# Exploring an antibody interface on ISG20L2

The surface covered by this antibody Fv was a patch of helices and loops on the exonuclease domain of human ISG20L2, where positively charged side chains lay among aromatic and polar ones.

Target sequence: PRKMVAIDCEMVGTGPKGHVSSLARCSIVNYNGDVLYDEYILPPCHIVDYRTRWSGIRKQHMVNATPFKIARGQILKILTGKIVVGHAIHNDFKALQYFHPKSLTRDTSHIPPLNRKADCPENATMSLKHLTKKLLNRDIQVGKSGHSSVEDAQATMELYKLVEVEWEEHLARNPP

Starting Fv: VH: QVQLVQSGAEVKKPGASVKVSCKASGYTFTSYYMHWVRQAPGQGLEWVGWINPWSGDTFYAQKFRGRVTMTRDTSISTAYMELSRLRSDDTAVYYCARSGTYYYDSGSRFDPWGRGTLVTVSS VL: QAVLTQPPSVSGAPGQRVTISCTGSSSDIGAGYDVHWYQQLPGTAPKLLIYDNSNRPSGVPDRFSGSKSGTSASLAITGLQAEDEADYYCQSYDSSLEGWVFGGGTQLTVL

Computed backbone of the complex, before any changes:
């Protein structure tokens, strides 16, 4: 049986006007929420906007951060062959410049049964904060210090577990 | 309409270099990967590598590392592939092709393709 | 030398059904990566025929269909027509190579 992990990433702004989202932190947790990886990552390009209010990334985090190419190799080694759970996970994969197989990808922002449990429209894209509050009775991303990618990855895994049996059966009958 | 327009055919001697261009129109050039694929006469398709036009990052298939350089000029929405130290077995049609950067923006499929640029390497 | 294995040729009479197989490995199709198919008419660039295993782009007739199972994929063409005479390539992504990979191509002849 395949192992399952959850991933969450924080991005900073690079490129012209800080418009490009570049990976600056990545956290990966296992099924039980234990941290398998949590590193600050130095983008290969100049950081224009740390986006600290949302990312939690500050200049001091970059001083000893792992260079992107090295971090990417470490992360991909963890993800290979596993079911990877994330929220709006396409943003994480785009920042990693990586395609994970659709059949092994679970996106909690696009799971109709999860929305139904939260009394949300089945086809709506709901925020991780909203789903976590509604379904887990927890407040995440509190304050203005930025998000914790560990906290967000753990919440994402717990949300998936709420619908795991139903959704895995659905995917087995309706392969992506 | 989305188009990829490639530069014209080239004839080169062994040991020379060639630089092929691919001008994109009809879409946001920096939002998609650009790939290069070659096809020797009577042969199949062989992936050469990709460039992310936004960042300039590249990834080359192992066979071509050390001989290929992919670049782009975002001001004219044009990607380039340069192949050096040409050999006669580099004779091929070289295609550019677009793909998405993640599953929700066209995914990993190649669409569209340029019409190809014939590079002939002969003494 | 092709990473994905396709038969070099297939043939059929007008109106018949043909299938073209595409066999990969545990690091590409077997890892769950999607398969795309391209049609290359003589003297032209490849054109997207089937994407994400079984989807047809606008303009591709429904007599073209695709499927994927295990480490293999298949392209089926029913109601074979003369204009289907072309080369067909499957494509996927391979995680061990970290790159896009093609089949060796299949030449379809309409008899």
């Amino acid at each position: 049986p395949r192992k399952m992990v959850a991933i969450d990433c924080e991005m900073v702004g690079t490129g012209p006007k800080g418009h490009v989202s570049s990976l600056a932190r990545c956290s990966i947790v296992n099924y039980n929420g234990d941290v398998l990886y949590d590193e600050y990552i130095l983008p290969p390009c100049h950081i224009v906007d740390y986006r600290t209010r949302w990312s939690g990334i500050r200049k001091q985090h970059m001083v000893n951060a792992t260079p992107f190419k090295i971090a990417r190799g470490q992360i991909l080694k963890i993800l290979t062959g596993k079911i990877v759970v994330g929220h709006a996970i396409h943003n994480d994969f785009k920042a990693l410049q990586y395609f994970h197989p659709k059949s092994l990808t679970r996106d909690t922002s696009h799971i109709p049964p999860l929305n139904r449990k939260a009394d949300c429209p089945e086809n709506a894209t709901m925020s991780l904060k909203h789903l976590t509050k509604k379904l887990l009775n927890r407040d995440i991303q509190v304050g203005k210090s930025g998000h914790s990618s560990v906290e967000d990855a753990q919440a994402t895994m717990e949300l998936y577990k709420l619908v795991e049996v139903e959704w895995e059966e659905h995917l087995a009958r309706n392969p992506p | 309409q989305v188009q990829l327009v490639q530069s014209g055919a080239e004839v080169k001697k062994p040991g020379a270099s060639v630089k092929v261009s691919c001008k994109a129109s009809g879409y946001t050039f920096t939002s998609y990967y650009m790939h290069w694929v070659r096809q020797a006469p009577g042969q199949g398709l062989e992936w050469v590598g990709w460039i992310n036009p936004w960042s300039g990052d590249t990834f080359y298939a192992q066979k071509f590392r050390g001989r290929v350089t992919m670049t782009r000029d975002t001001s004219i929405s044009t990607a380039y592939m340069e192949l050096s130290r040409l050999r006669s077995d580099d004779t091929a049609v070289y295609y550019c092709a677009r793909s998405g950067t993640y599953y929700y923006d066209s995914g990993s499929r190649f669409d569209p393709w340029g019409r190809g640029t014939l590079v002939t390497v002969s003494s | 030398q092709a990473v994905l294995t396709q038969p070099p040729s297939v043939s059929g009479a007008p109106g018949q059904r043909v299938t073209i197989s595409c066999t990969g490995s545990s690091s590409d199709i077997g890892a769950g990566y999607d398969v795309h198919w391209y049609q290359q008419l003589p003297g032209t660039a490849p054109k997207l025929l089937i994407y994400d295993n079984s989807n047809r782009p606008s303009g591709v007739p429904d007599r073209f269909s695709g499927s994927k199972s295990g480490t293999s994929a298949s392209l089926a063409i029913t109601g074979l027509q003369a204009e289907d005479e072309a080369d067909y390539y499957c494509q996927s992504y391979d995680s061990s190579l970290e790159g896009w990979v093609f089949g060796g191509g299949t030449q379809l002849t309409v008899l």

All structures and outcomes here came from computer prediction, not from an assay. Each variant was built from and compared with the working design, meaning the best one so far. Residues are numbered sequentially along each chain.

## 1. VH W54Y and T101D

The starting Fv had no reliable pose, so neither VH W54 in CDR-H2 nor VH T101 in CDR-H3 had assignable contacts. I'd call W54Y with T101D neutral for predicted binding. A smaller ring and an added charge left the design equally poor, and neither was kept.

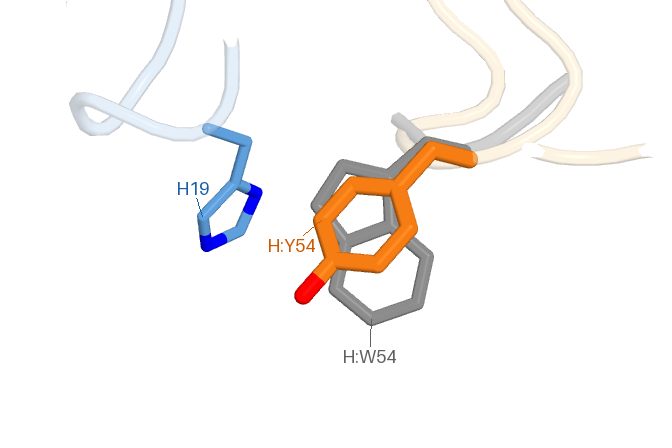
VH W54Y near target H19, with the old side chain gray, the new one orange and target residues blue. These views use one predicted model apiece and draw its polar contacts as dashes; the text follows the consensus of the predictions, so the two can differ.

## 2. VH S55I and S108P

These mutations replaced serines of unknown contacts in CDR-H2 and CDR-H3. Put simply, the binder was predicted to stick just as poorly as before. Added bulk and a stiffer backbone produced no settled pose, and both were dropped.

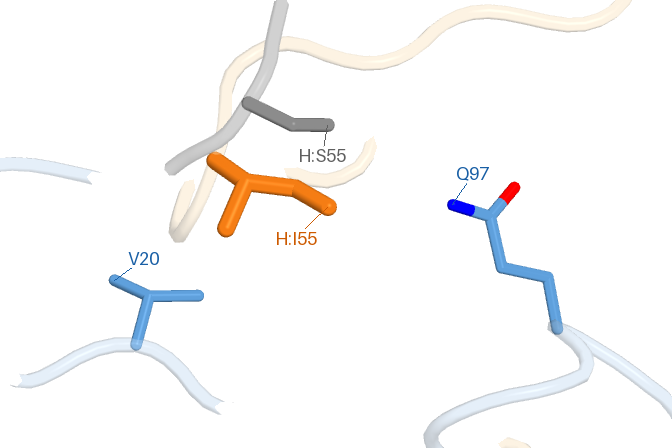
VH S55I near target V20 and Q97.

## 3. VL A31L

VL A31, in CDR-L1, likewise had no defined partner. The A31L variant probably bound about equally poorly, according to the prediction. Leucine alone did not anchor the Fv, so the starting sequence stayed.

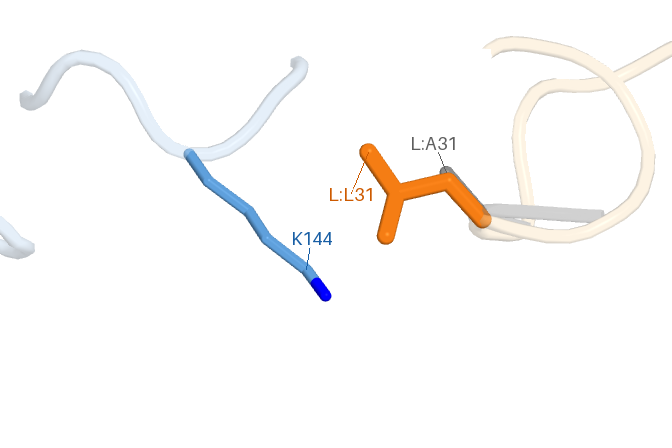
VL A31L near target K144.

## 4. VH D57F and S108P

An acidic CDR-H2 residue became aromatic and a CDR-H3 serine became proline, neither having had defined contacts. The binder bearing D57F and S108P was predicted to stick far better than the working design, and replaced it.

A clear pose emerged, with VH F57 against target F68 and K69, and VH P108 against target F99. Phenylalanine plausibly suited the neighbouring ring and the lysine's hydrocarbon stem, while proline may have steadied its loop. Proline had not sufficed alongside VH S55I, however.

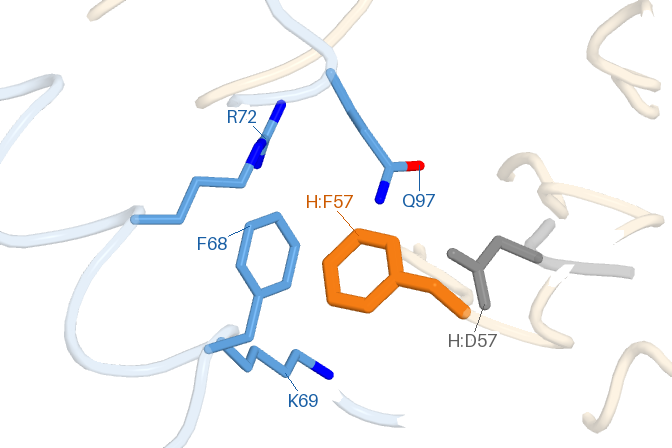
VH D57F with target F68, K69, R72 and Q97.

## 5. VH W54Y and F57D

VH W54 had rested on target G15 and V20, and VH F57 on target F68 and K69. Carrying W54Y and F57D, the binder formed a far weaker predicted interaction and was discarded. The pose became uncertain even with VH P108 present, suggesting that aspartate could not replace the ring's nonpolar contact.

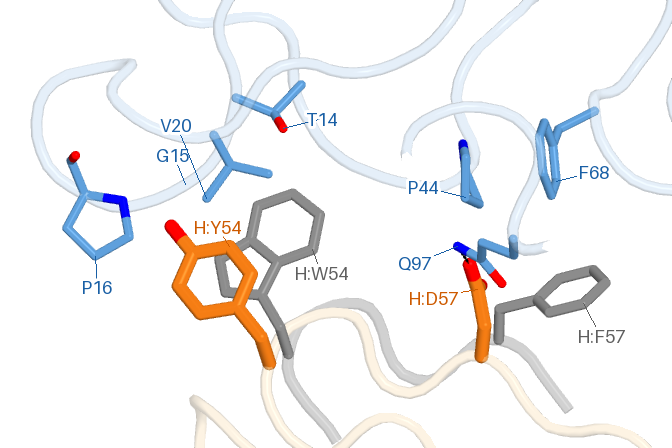
VH W54Y and F57D with target G15, V20, F68 and Q97.

## 6. VH W54Y, F57G and P108S

This variant altered the same two aromatics and removed the proline that touched target F99. I'd call it a heavy loser for predicted binding, and it was rejected. No dependable pose remained. Glycine offered no side chain for packing, and both loops may have loosened.

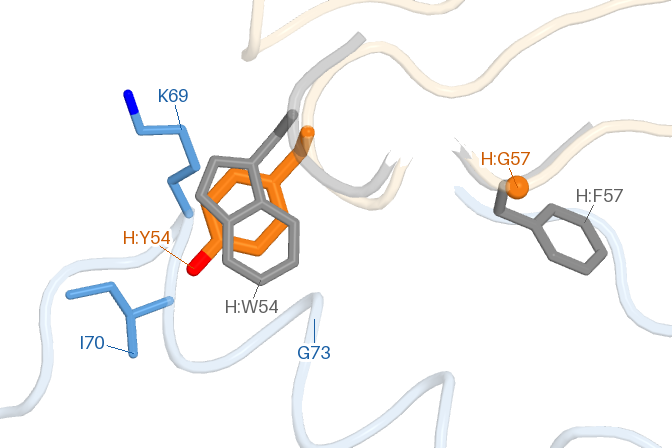
VH W54Y and F57G with target K69, I70 and G73.

## 7. VH W54Y, S55T and T58E with VL A31L

VH W54 lay on target G15 and V20. VH S55 only grazed target C45 and Q97, VH T58 grazed target K69, and VL A31 skimmed target R2, P101 and L104. Put simply, the four mutations made the binder stick more tightly in the prediction, and all were kept.

VH Y54 added target P16, VH T55 settled on target C45, and VL L31 reached target G81. VH E58 formed a salt bridge and a backbone hydrogen bond with target K69. Several closer fits probably added up. The tolerance of VH Y54 also pointed to losing VH F57 as the likelier cause of the two preceding collapses.

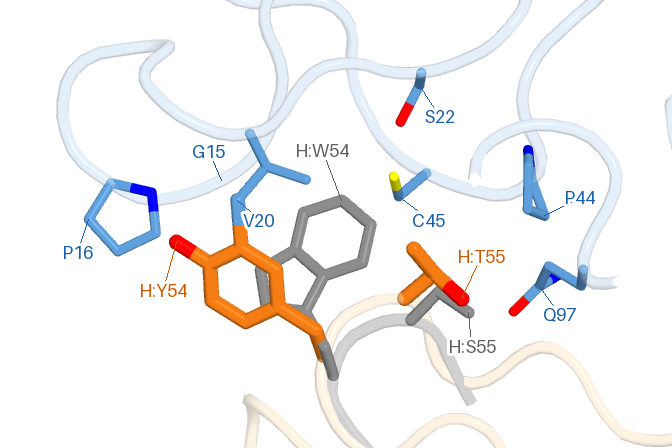
VH W54Y and S55T with target G15, P16, V20 and C45.

## 8. VH N52L and P108F with VL D52Q

VH N52 had hydrogen-bonded to target Q97, VH P108 had touched target F99, and VL D52 in CDR-L2 had formed a salt bridge with target K102. This variant probably bound far worse, by the prediction, and was dropped.

The pose shifted: VH L52 met target K94, VH F108 stayed on target F99, and VL Q52 hardly reached target K102. Losing two polar pairings was a likely cause, since leucine's side chain cannot hydrogen-bond and glutamine has no charge.

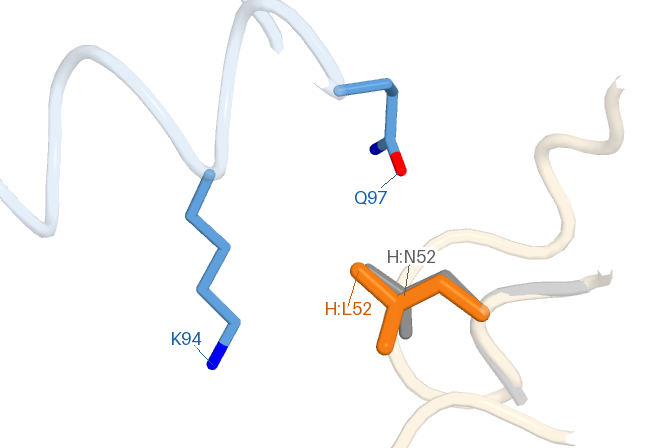
VH N52L with target K94 and Q97.

## 9. VH Y33F with VL D34E

VH Y33 in CDR-H1 leaned on target Q97, while VL D34 in CDR-L1 formed a salt bridge with target K102. The binder bearing both mutations was predicted to stick about as well as the working design, which stayed.

VH F33 added target F99, and VL E34 hydrogen-bonded to the backbone of target K102. VH E58 lost its salt bridge, so gains and losses may have cancelled.

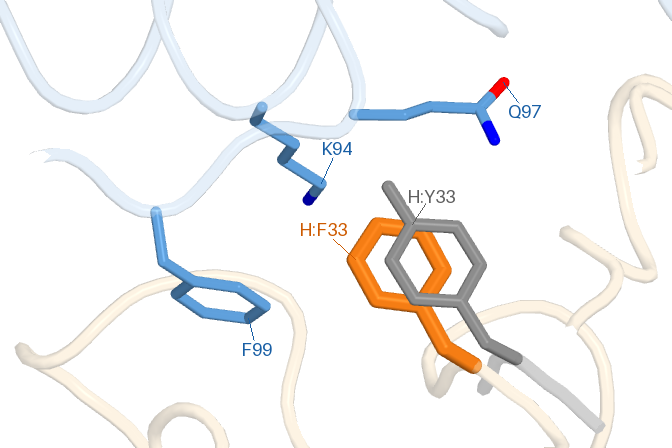
VH Y33F with target K94, Q97 and F99.

## 10. VH S31D with VL D34E

VH S31 in CDR-H1 had no lasting contact, and VL D34 paired with target K102. Carrying S31D and D34E, the binder formed a predicted interaction that roughly matched the working design's, and was not adopted. VH D31 found no partner, while VL E34 traded the salt bridge for a backbone hydrogen bond, apparently an even exchange.

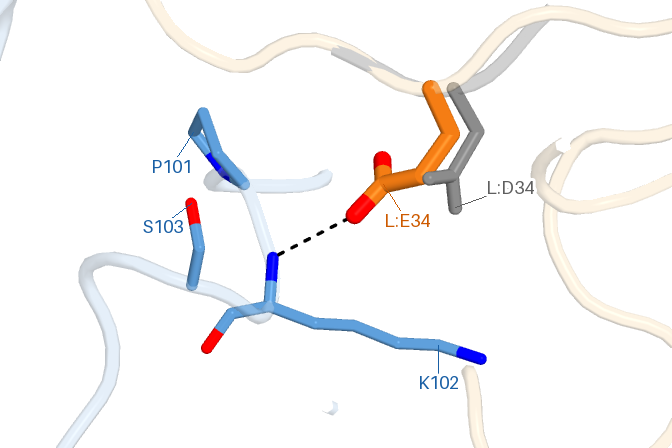
VL D34E with target P101, K102 and S103.

## 11. VH Y33F with VL N55E

VH Y33 touched target Q97, whereas VL N55 in CDR-L2 had no regular partner. I'd call this pair a loser for predicted binding, and it was set aside. VH F33 again reached target F99 and VL E55 remained free. Contacts lost elsewhere, including VH Y103 with target H90 and the VH E58 salt bridge, may have contributed.

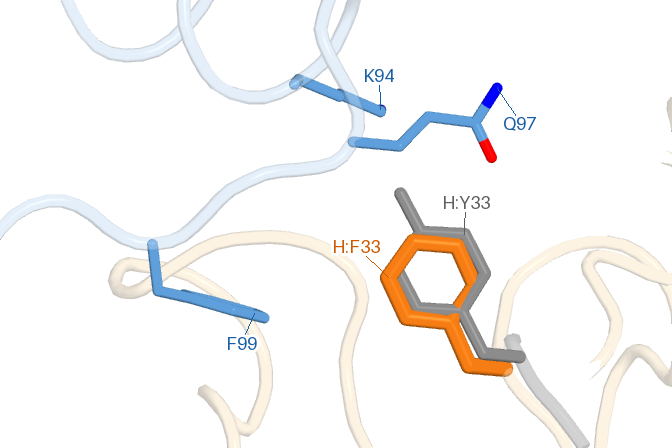
VH Y33F beside target K94, Q97 and F99.

## 12. VH F59W with VL D34E

VH F59 in CDR-H2 merely brushed target R72, and VL D34 held its salt bridge. Put simply, F59W with D34E made the modelled binder stick slightly more tightly, and both entered the working design.

VH W59 lay against target K69, while VL E34 packed against target K102 and bonded to its backbone. The larger side chains may have reached their partners more easily, though D34E had brought no gain in earlier pairings.

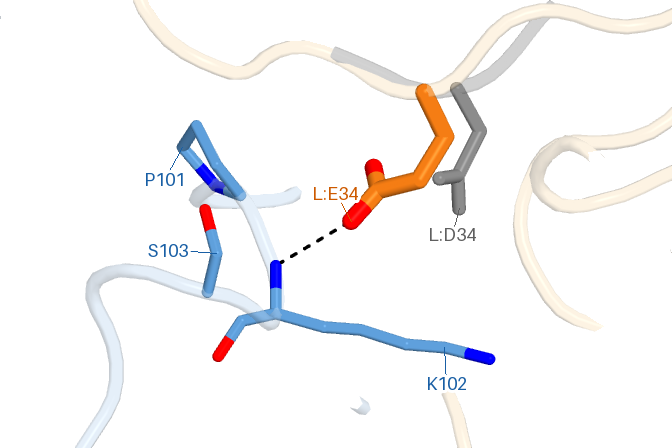
VL D34E beside target P101, K102 and S103.

## 13. VH Y33F and S106Q with VL N55E

Of the three original residues, only VH Y33 had a steady partner, target Q97. The variant probably bound about equally, as modelled, and was not retained. VH F33 added target F99, while VH Q106 in CDR-H3 and VL E55 stayed unengaged. The contacts did not explain why it escaped the loss seen in variant 11.

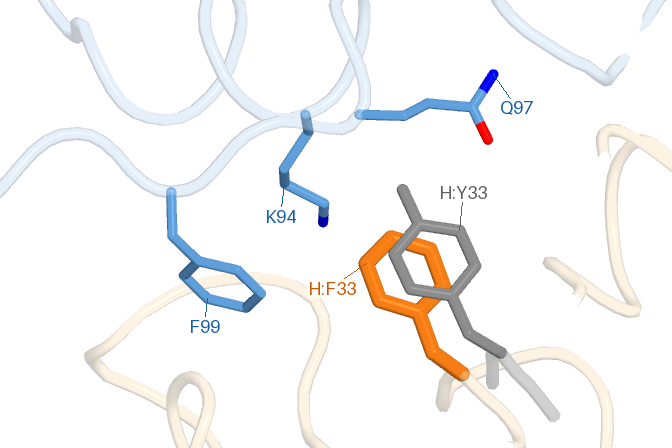
VH Y33F near target K94, Q97 and F99.

## 14. VH T101E, Y103I and P108I

In CDR-H3, VH T101 skimmed target K94 and F99, VH Y103 lay across target H90, F99 and K102, and VH P108 met target F99. The binder bearing all three mutations was predicted to stick worse than the working design, which stayed.

VH I103 only grazed target K102, and the other two held no contact. Branched isoleucine seemed a poor substitute for tyrosine's flat face or proline's constrained ring.

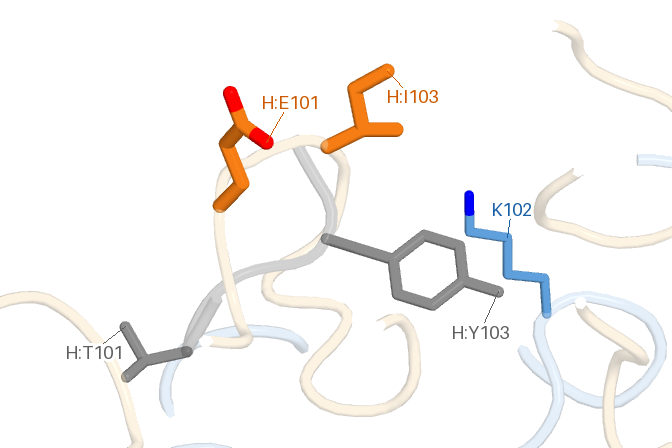
VH Y103I and T101E with target K102.

## 15. VH Y33F and W59F with VL D52E

VH Y33, VH W59 and VL D52 had engaged target Q97, K69 and K102, respectively. Carrying these mutations, the binder roughly matched the working design in predicted strength, and was not kept. VH F33 added target F99, and VH F59 made only glancing contact. VL E52 preserved the salt bridge, suggesting that charge mattered more than length there.

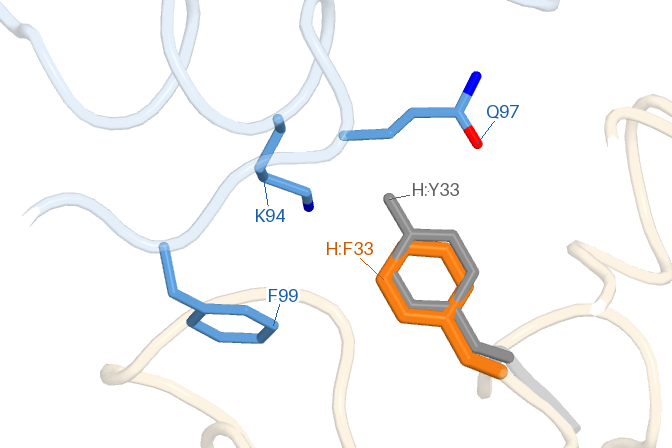
VH Y33F alongside target K94, Q97 and F99.

## 16. VH S31D with VL D52E

VH S31 was unengaged, while VL D52 both packed against target K102 and paired with its charge. I'd call S31D with D52E neutral for predicted binding, and neither was carried forward. VH D31 stayed free and VL E52 kept the salt bridge, again implying that either acid served.

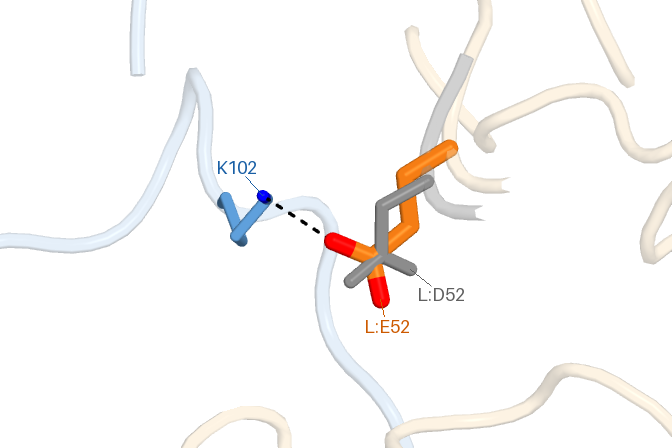
VL D52E with target K102.

## 17. VH W59F and S106Q

VH W59 rested on target K69, and VH S106 had no stable contact. Put simply, W59F with S106Q made predicted binding slightly tighter, and this became the working design. VH F59 still met target K69, so either ring apparently fitted. VH Q106 found no partner, leaving the small gain unexplained.

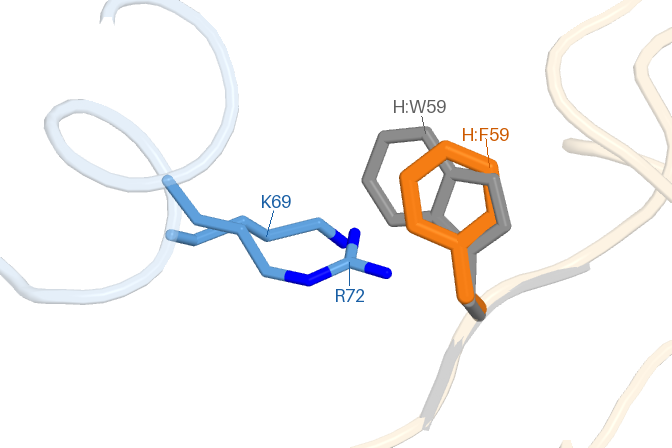
VH W59F with target K69 and R72.

## 18. VH Q106K with VL E34D

VH Q106 was free, whereas VL E34 touched target P101 and K102 and bonded to the latter's backbone. This variant probably bound worse, as computed, and was rejected.

VL D34 regained its salt bridge in place of those contacts, VL Y33 lost its packing against target Y98, and VH K106 stayed free. Poorer packing or an extra positive charge near a lysine-rich surface could have been responsible.

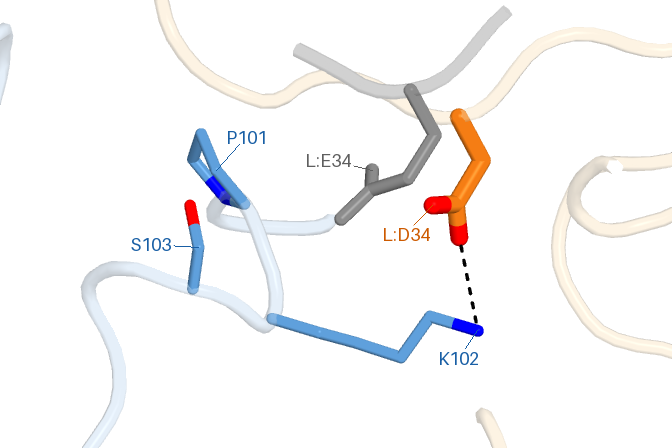
VL E34D with target P101, K102 and S103.

## 19. VH Y33H

VH Y33 had pressed against target Q97. The binder bearing Y33H was predicted to stick worse than the working design, so tyrosine stayed. VH H33 hydrogen-bonded to target Q97, but neither it nor VH N52 packed there any longer. The new bond apparently did not repay the packing that tyrosine and phenylalanine both supplied.

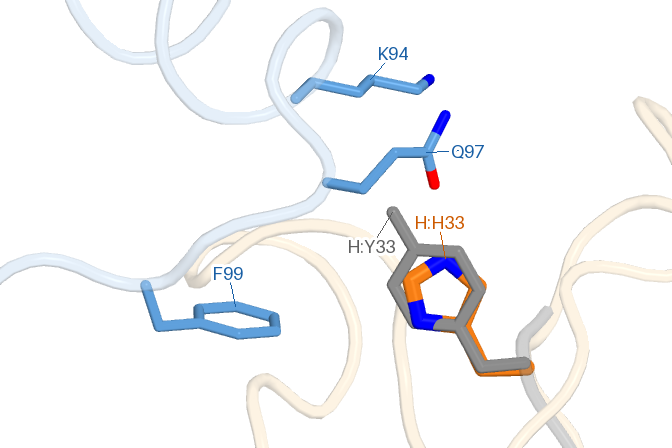
VH Y33H with target K94, Q97 and F99.

## The resulting design

Variant 17 was the best overall, with a confident pose and far better predicted binding than the start. It carried VH W54Y, S55T, D57F, T58E, S106Q and S108P, plus VL A31L and D34E.

Final Fv: VH: QVQLVQSGAEVKKPGASVKVSCKASGYTFTSYYMHWVRQAPGQGLEWVGWINPYTGFEFYAQKFRGRVTMTRDTSISTAYMELSRLRSDDTAVYYCARSGTYYYDQGPRFDPWGRGTLVTVSS VL: QAVLTQPPSVSGAPGQRVTISCTGSSSDIGLGYEVHWYQQLPGTAPKLLIYDNSNRPSGVPDRFSGSKSGTSASLAITGLQAEDEADYYCQSYDSSLEGWVFGGGTQLTVL

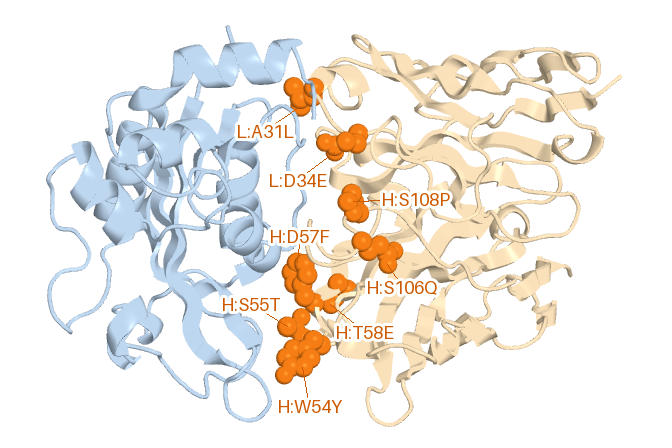
The final complex, with the target pale blue, the binder pale orange and side chains differing from the start as orange spheres.

## What the predictions favored

The predictions most clearly favored an aromatic ring at VH 57, against target F68, K69 and R72. Around it, VH Y54 covered target G15, P16 and V20, VH T55 met target C45, and either phenylalanine or tryptophan served at VH 59. Target Q97 was best surrounded by a six-membered ring at VH 33, VH W50 and a hydrogen-bonding VH N52.

In CDR-H3, the favored arrangement placed VH Y102, Y103 and Y104 around target H90, and VH P108 on target F99. VL L31 met target G81, and VL Y33 met target Y98 and P101. Target K102 paired with an acid at VL 52 and offered its backbone to VL E34.

The predictions argued against histidine at VH 33. Judging from combined mutations, they also disfavored aspartate or glycine at VH 57, removing the polar pairings at VH 52 and VL 52, and replacing the CDR-H3 rings with isoleucine. Added charges that found no partner showed no benefit.